Designing a minibinder for a mycobacterial PE domain-containing protein

Target, a PE domain-containing protein from Mycobacterium: MNTVTCNHLRVRYPLGAGAAAGGMLIAVMSQLVVAPTARADDPISELLNNVQLVTEIGNSYLNAAAMDFSSGYLIPGTSAGLIGLDNVLIAPEENVLLDTVDALTNTPVHAVIGFEPISGPTDWASALVQIQGFTDAANVDFTQAANFMTAGDFPAAELLDIEGFNALWVEAPNAAILGLVESSLGF

Starting binder: SKKLKGFVSRVRETVDALKKKAKGNPDKQDWVPIAEYLEDFLDFLDDIADFRDEFGLNFFEDL

Structure prediction before any mutation:
Amino acid sequence: MNTVTCNHLRVRYPLGAGAAAGGMLIAVMSQLVVAPTARADDPISELLNNVQLVTEIGNSYLNAAAMDFSSGYLIPGTSAGLIGLDNVLIAPEENVLLDTVDALTNTPVHAVIGFEPISGPTDWASALVQIQGFTDAANVDFTQAANFMTAGDFPAAELLDIEGFNALWVEAPNAAILGLVESSLGF
Amino acid sequence: SKKLKGFVSRVRETVDALKKKAKGNPDKQDWVPIAEYLEDFLDFLDDIADFRDEFGLNFFEDL
């Protein structure tokens, strides 16, 4: 006898296995960000290692998102999927830029740049507040980047350009997507 | 997209200056192809900015 009950829909669990796996990856990535980087004497090899690292972290988040979606965890799945894409598609180019700027200006290499889950919005109203905050932060960052460009401080300018880019074109859209998904689910 | 074009313009100025510095330094020639990769990525971002302007997709820039 075939059951027609749709019990796979919208079952809430405390935290999915994907969320737990994401937490471990954040801890590893935070350790890399906090530790001062003792770079090898081959900065191009270090650049390639950094690109590989953020790509691997991004792929792990994408795998966590697939697990969350298959378990019906739409909000954690969406969050992990966005962070996974950010680390695979955006973080590599940002690390290439910063490592290039640092190496060619003889500046100590910045810590590895990556994306991690933030305290996401819980509804559309909180998403709008976060979006405005990210937009305001990006405007400050771009203004400061322009000032550092005028001063000829390329490392400072491009770090601020990357921070503004991430606020305006990564974090703000991520908050909007999460807020829309939450709103469509009744939150 | 005015802000995205501004970002690309600043980064391109930096990359151009650094590519010229690398070309003038025999010990930094391996960085020239990496700077050229960054130039190609900036060209892609310019295309994204043009696409967003054509289709009115600049929602966050005016907030």

All structures and binding effects described here come from computer prediction, not from laboratory measurement.

Mutant 1. The binder's first helix takes Val11 to His and Leu18 to Trp, and its second takes Trp31 to Phe. On the target, Val11 touches Leu97 and Glu158, Leu18 meets Val101 and Leu104, and Trp31 spans a patch including Ile44, Leu47 and Leu104. Is predicted binding enhanced? Result: No, greatly diminished. No reliable bound arrangement emerges, so blame cannot be assigned.

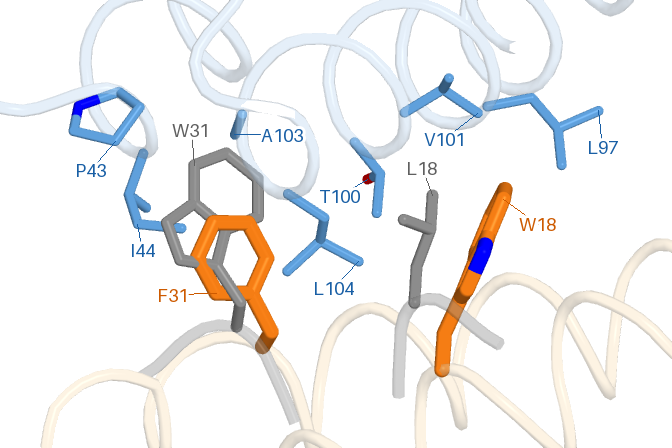
Trp31 to Phe and Leu18 to Trp near target Ile44, Val101 and Leu104, with old side chains gray, new ones orange and target residues blue. Throughout, dashed lines are the polar contacts of just the one model drawn; some don't hold up in repeat predictions, and the text doesn't count them.

Mutant 2. The starting binder takes Val11 to Ser, Thr14 to Ile and, in a loop, Lys28 to Leu. Val11 and Thr14 both meet target Glu158, Thr14 by a hydrogen bond; Thr14 also touches target Phe154, and Lys28 touches Leu104. Does predicted affinity fall? Result: No, it increases, and all three replacements are kept. Ser11 now hydrogen-bonds to Glu158, Ile14 adds target Val101 and Met149, and Leu28 retains Leu104. Serine plausibly takes over the polar role while isoleucine fills a greasy space, though their contributions are not separated.

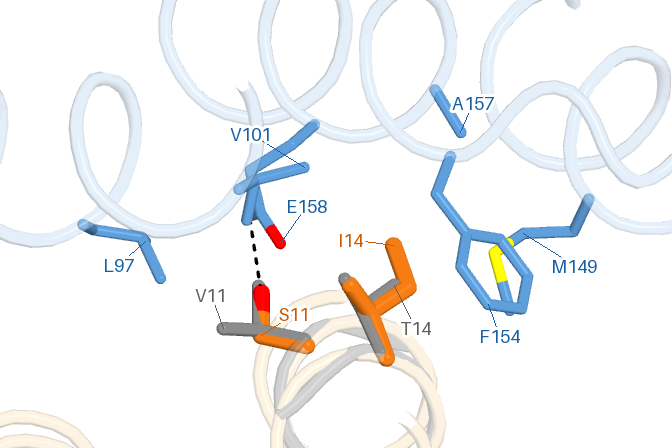
Thr14 to Ile and Val11 to Ser near target Val101, Phe154 and Glu158, with the earlier binder superimposed on the mutant's pose.

Mutant 3. The best design so far, now mutant 2, takes Ile14 to Thr, Trp31 to Phe and Glu54 to Asp. Ile14 and Trp31 occupy hydrophobic target patches; Glu54, in the second helix, has no lasting contact. Does this help or harm predicted binding? Result: It harms it severely, leaving no trustworthy complex. Shrinking both hydrophobic contacts at once may be responsible.

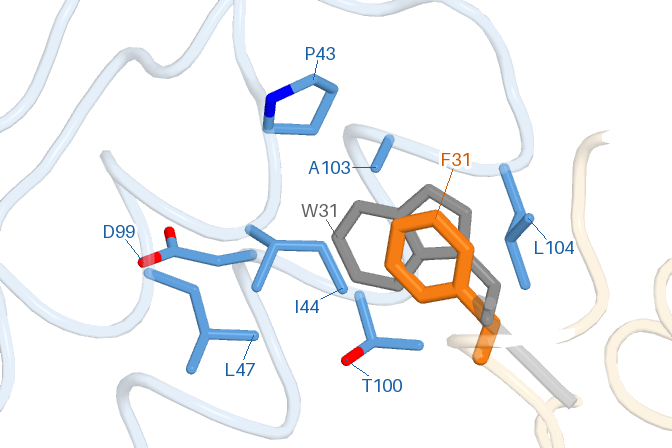
Trp31 to Phe beside target Ile44, Leu47 and Leu104.

Mutant 4. The binder's first helix takes Lys3 to Leu and Arg10 to His. Lys3 hydrogen-bonds to target Asn139, and Arg10 forms a salt bridge with target Asp161. Is the mutant predicted to hold on as well as before? Result: No, less well. Leu3 keeps the hydrophobic contacts but loses the hydrogen bond, and His10 trades the salt bridge for a hydrogen bond. Either polar loss could matter.

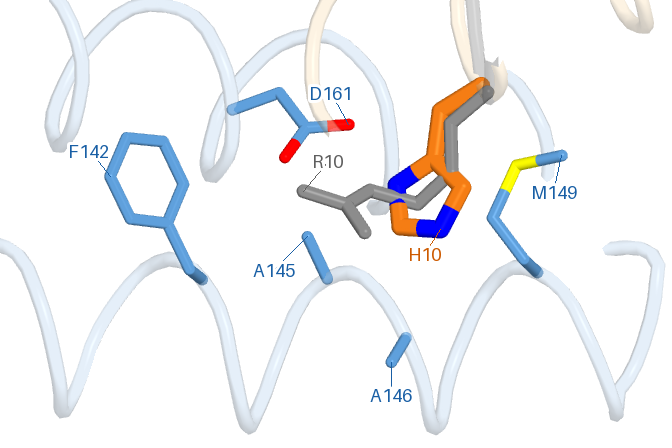
Arg10 to His near target Ala146, Met149 and Asp161.

Mutant 5. Binder Arg10 to His comes with Ile14 to Phe. Arg10 pairs with target Asp161, while Ile14 sits among target Val101, Met149, Phe154 and Glu158. Does predicted binding go down? Result: Yes, sharply. Phe14 has the same neighbours, but His10 retains only a hydrogen bond to Asp161, and binder Glu13 and Leu18 each lose contact. The larger ring may push the helix outward, compounding the lost salt bridge.

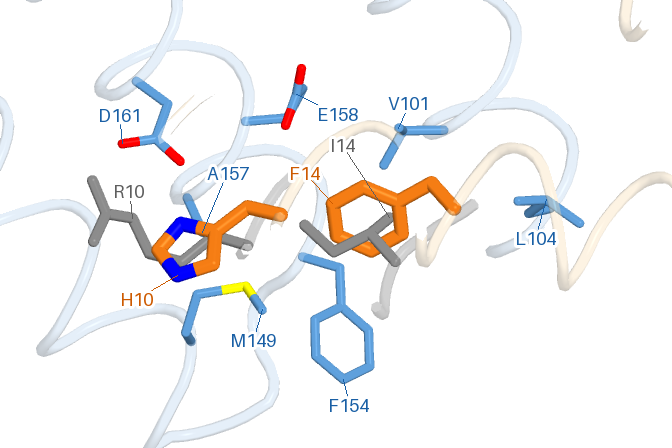
Ile14 to Phe and Arg10 to His near target Met149, Phe154 and Asp161.

Mutant 6. The binder takes Trp31 to Tyr, Arg52 to Ser and Leu63 to Met. Trp31 covers its broad patch, second-helix Arg52 grazes target Trp169, and terminal Leu63 brushes target Ile131, Gln132 and Thr135. Is predicted binding enhanced? Result: No, essentially unaltered, so mutant 2 stays. Tyr31 covers less but keeps target Ile44, Ala103 and Leu104. Ser52 makes no lasting contact, while Met63 rests against Ile131 and forms a backbone hydrogen bond with Gln132. Gains may offset losses.

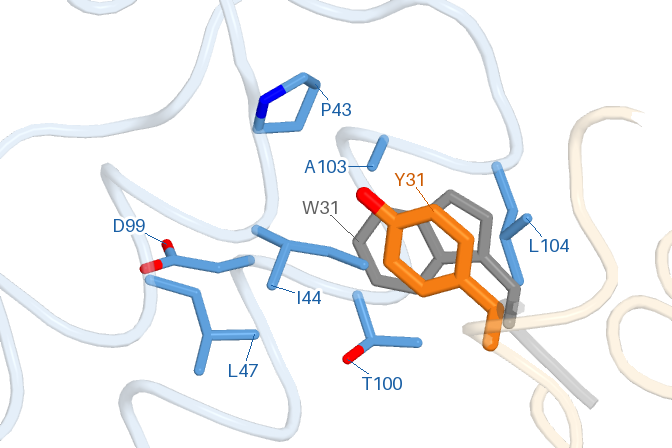
Trp31 to Tyr beside target Ile44, Ala103 and Leu104.

Mutant 7. The binder takes Ile14 to Trp, Trp31 to Val and Arg52 to Tyr. Ile14 lies against target Phe154, Trp31 against Ile44 and Leu104, and Arg52 just reaches Trp169. Does predicted affinity fall? Result: Yes, steeply, and the binder cannot be placed reliably. Tryptophan may crowd position 14 while valine leaves the patch at 31 exposed.

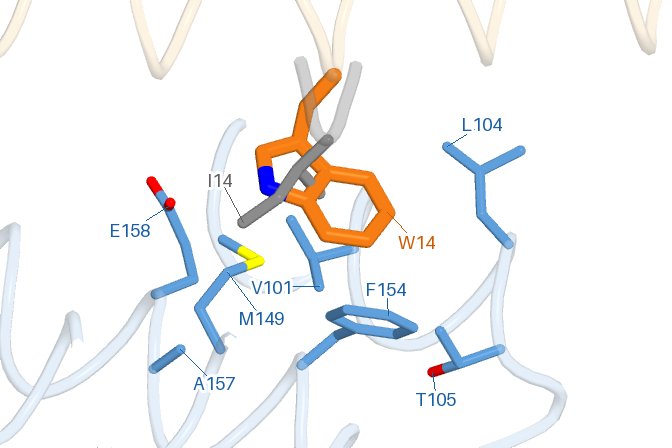
Ile14 to Trp among target Val101, Met149 and Phe154.

Mutant 8. Binder Arg10 to Val removes the partner of target Asp161. Phe60 to Lys changes a third-helix residue resting on target Ile131, Ala172 and Pro173. Does this help or harm predicted binding? Result: It harms it greatly. Val10 still touches Asp161 but cannot balance its charge, and Lys60 finds no stable partner. Both losses probably contribute.

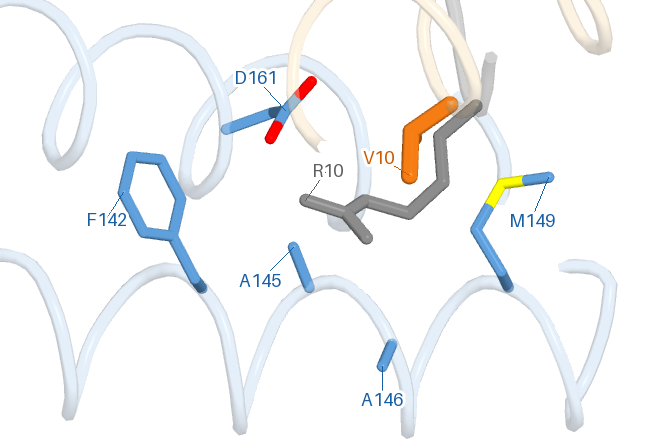
Arg10 to Val near target Met149 and Asp161.

Mutant 9. The binder takes Glu13 to Ser and Arg52 to Lys. Glu13, in the first helix, touches target Met149, and Arg52 skims target Trp169. Is the mutant predicted to hold on as well? Result: Yes, about as well, but it is not adopted. Ser13 and Lys52 only brush those same partners, suggesting that both positions are peripheral.

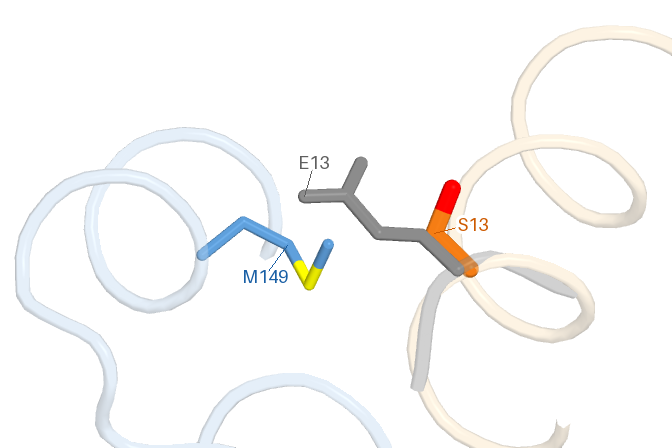
Glu13 to Ser beside target Met149.

Mutant 10. The binder's second helix takes Tyr37 to Phe and Arg52 to Met. Tyr37 touches target Leu25 and hydrogen-bonds to Glu93; Arg52 lightly meets target Trp169. Does predicted binding go down? Result: No, it goes up, and both replacements are kept. Phe37 lies against target Glu93 and Val96, while Met52 remains marginal. The hydrogen bond seems dispensable, and a less polar ring may suit Val96, but neither replacement is tested alone.

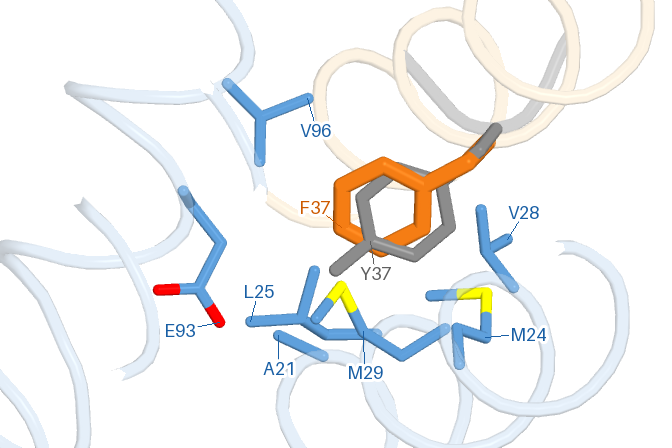
Tyr37 to Phe near target Leu25, Glu93 and Val96.

Mutant 11. The best design so far, now mutant 10, takes Leu4 to Ala, Arg10 to Ala and Leu18 to Phe in its first helix. On the target, Leu4 meets Phe165 and Trp169, Arg10 pairs with Asp161, and Leu18 touches Val101, Leu104 and Thr105. Is predicted binding enhanced? Result: No, greatly diminished, with no dependable complex. The alanines presumably surrender useful contacts, and Phe18 may fit poorly.

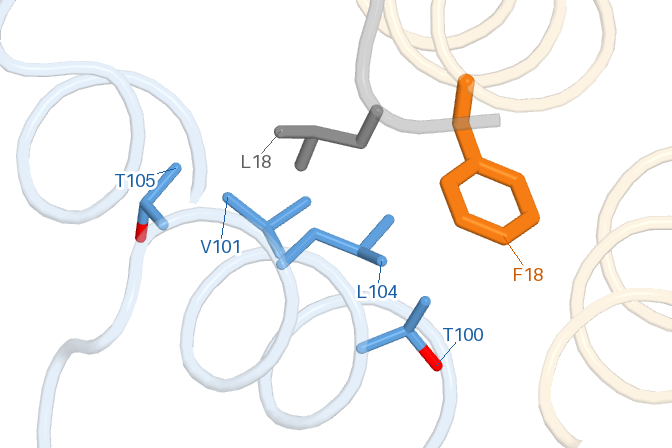
Leu18 to Phe near target Val101, Leu104 and Thr105.

Mutant 12. The binder takes Leu18 to Tyr, Trp31 to Ser and Phe41 to Asn. Leu18 and Trp31 both contact target Leu104, and second-helix Phe41 leans on target Glu93. Does predicted affinity fall? Result: Yes, drastically. The binder's placement becomes uncertain, perhaps because small polar side chains cannot bury the surface the rings covered.

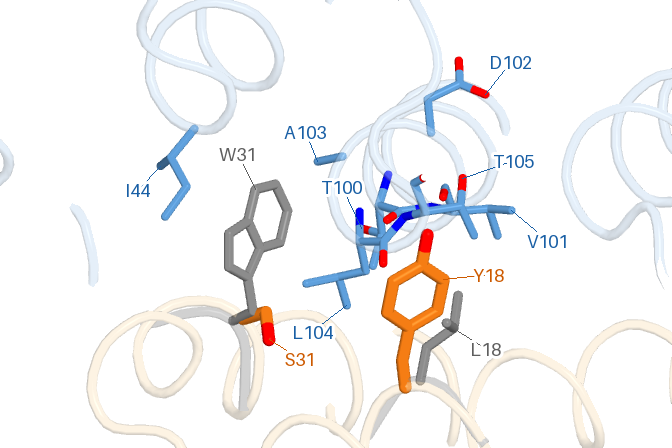
Trp31 to Ser and Leu18 to Tyr near target Ile44, Val101 and Leu104, with the mutant superimposed on the earlier design's pose.

Mutant 13. The binder takes Ser11 to His and Leu28 to Arg. Ser11 hydrogen-bonds to target Glu158, and Leu28 touches target Leu104. Does this help or harm predicted binding? Result: It harms it badly. His11 keeps the hydrogen bond and also meets target Leu97 and Asp161, but the binder shifts and Arg28 has no steady partner. Histidine may be too bulky here, which would also fit mutant 1.

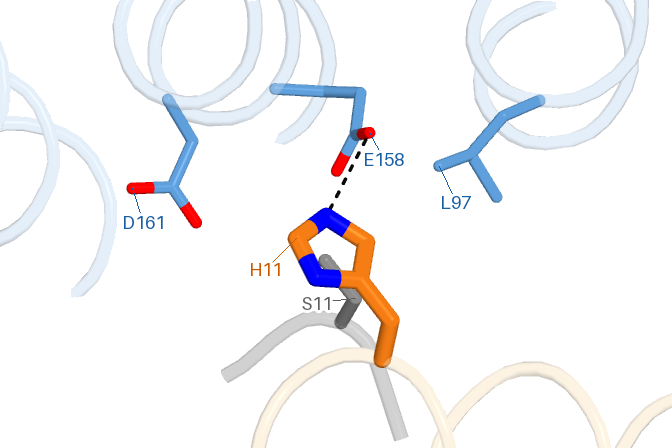
Ser11 to His among target Leu97, Glu158 and Asp161.

Mutant 14. The binder takes Leu4 to Arg and Arg10 to Leu. Leu4 lies on target Phe165 and Trp169, and Arg10 pairs with target Asp161. Is the mutant predicted to hold on as well? Result: No, far less well. Arg4 leaves those rings for target Asn139 and Phe142, which binder Lys3 loses, and Leu10 cannot form the salt bridge. Each new side chain seems mismatched to its site.

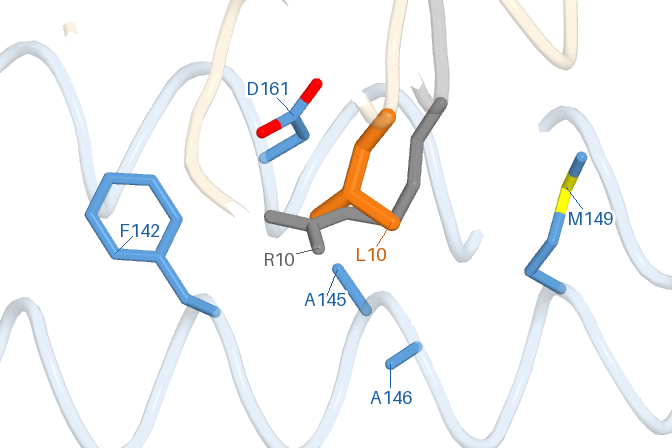
Arg10 to Leu near target Ala146 and Asp161.

Mutant 15. The binder takes Leu4 to Ile and, in the second helix, Ile34 to Met. Leu4 touches target Phe165 and Trp169, and Ile34 touches target Ile44. Does predicted binding go down? Result: Yes, it drops. Ile4 keeps its partners and adds target Leu168, while Met34 moves from Ile44 to Leu47. Shape may matter, but the contacts offer no clear explanation.

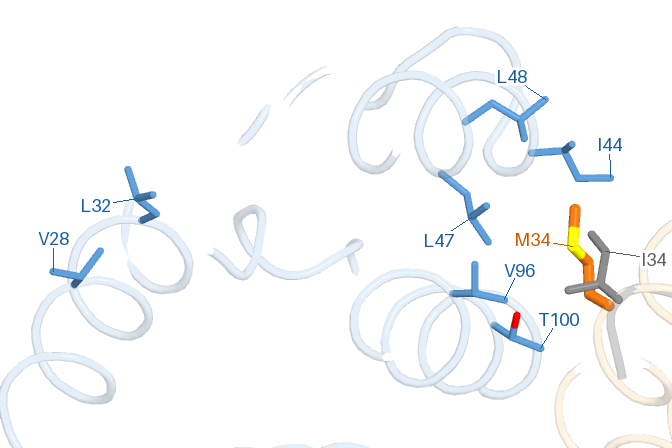
Ile34 to Met near target Ile44 and Leu47.

The best design overall is mutant 10, carrying Val11 to Ser, Thr14 to Ile, Lys28 to Leu, Tyr37 to Phe and Arg52 to Met. It is predicted to bind far better than the starting binder, with a confidently modelled interface.

Final binder: SKKLKGFVSRSREIVDALKKKAKGNPDLQDWVPIAEFLEDFLDFLDDIADFMDEFGLNFFEDL

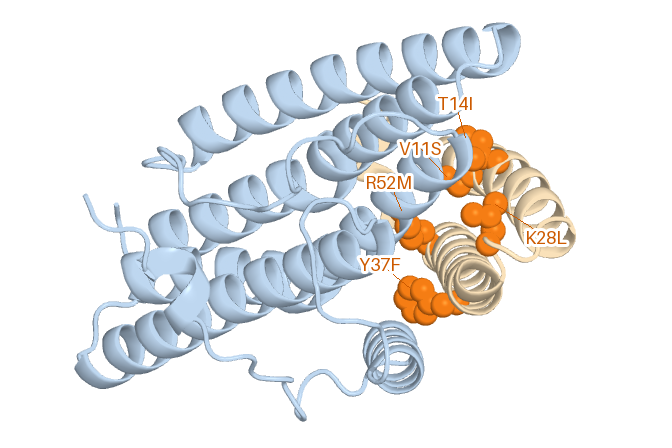
The final complex, with the target pale blue, the binder pale orange and the side chains that differ from the start as orange spheres.

The predictions favor hydrophobic coverage of the target's helices, with a few well-placed polar partners. On the binder's first helix, that means Lys3 for target Asn139, Arg10 for Asp161 and a small Ser11 for Glu158, alongside aliphatic Leu4, Ile14 and Leu18. Further along, they favor binder Leu28 against target Leu104, Trp31 and Ile34 over Ile44, Phe37, Leu38 and Phe41 along the stretch from Glu93 to Thr100, and Phe60 by Ala172 and Pro173. Binder positions 13 and 52 appear tolerant, and tyrosine can serve at 31 in one combination.

The predictions disfavor losing Arg10, histidine at 11, aromatic rings at 14 or 18, phenylalanine or small residues at 31, and positive charges at 4 or 60. Because every mutant combines replacements, these preferences remain inferences.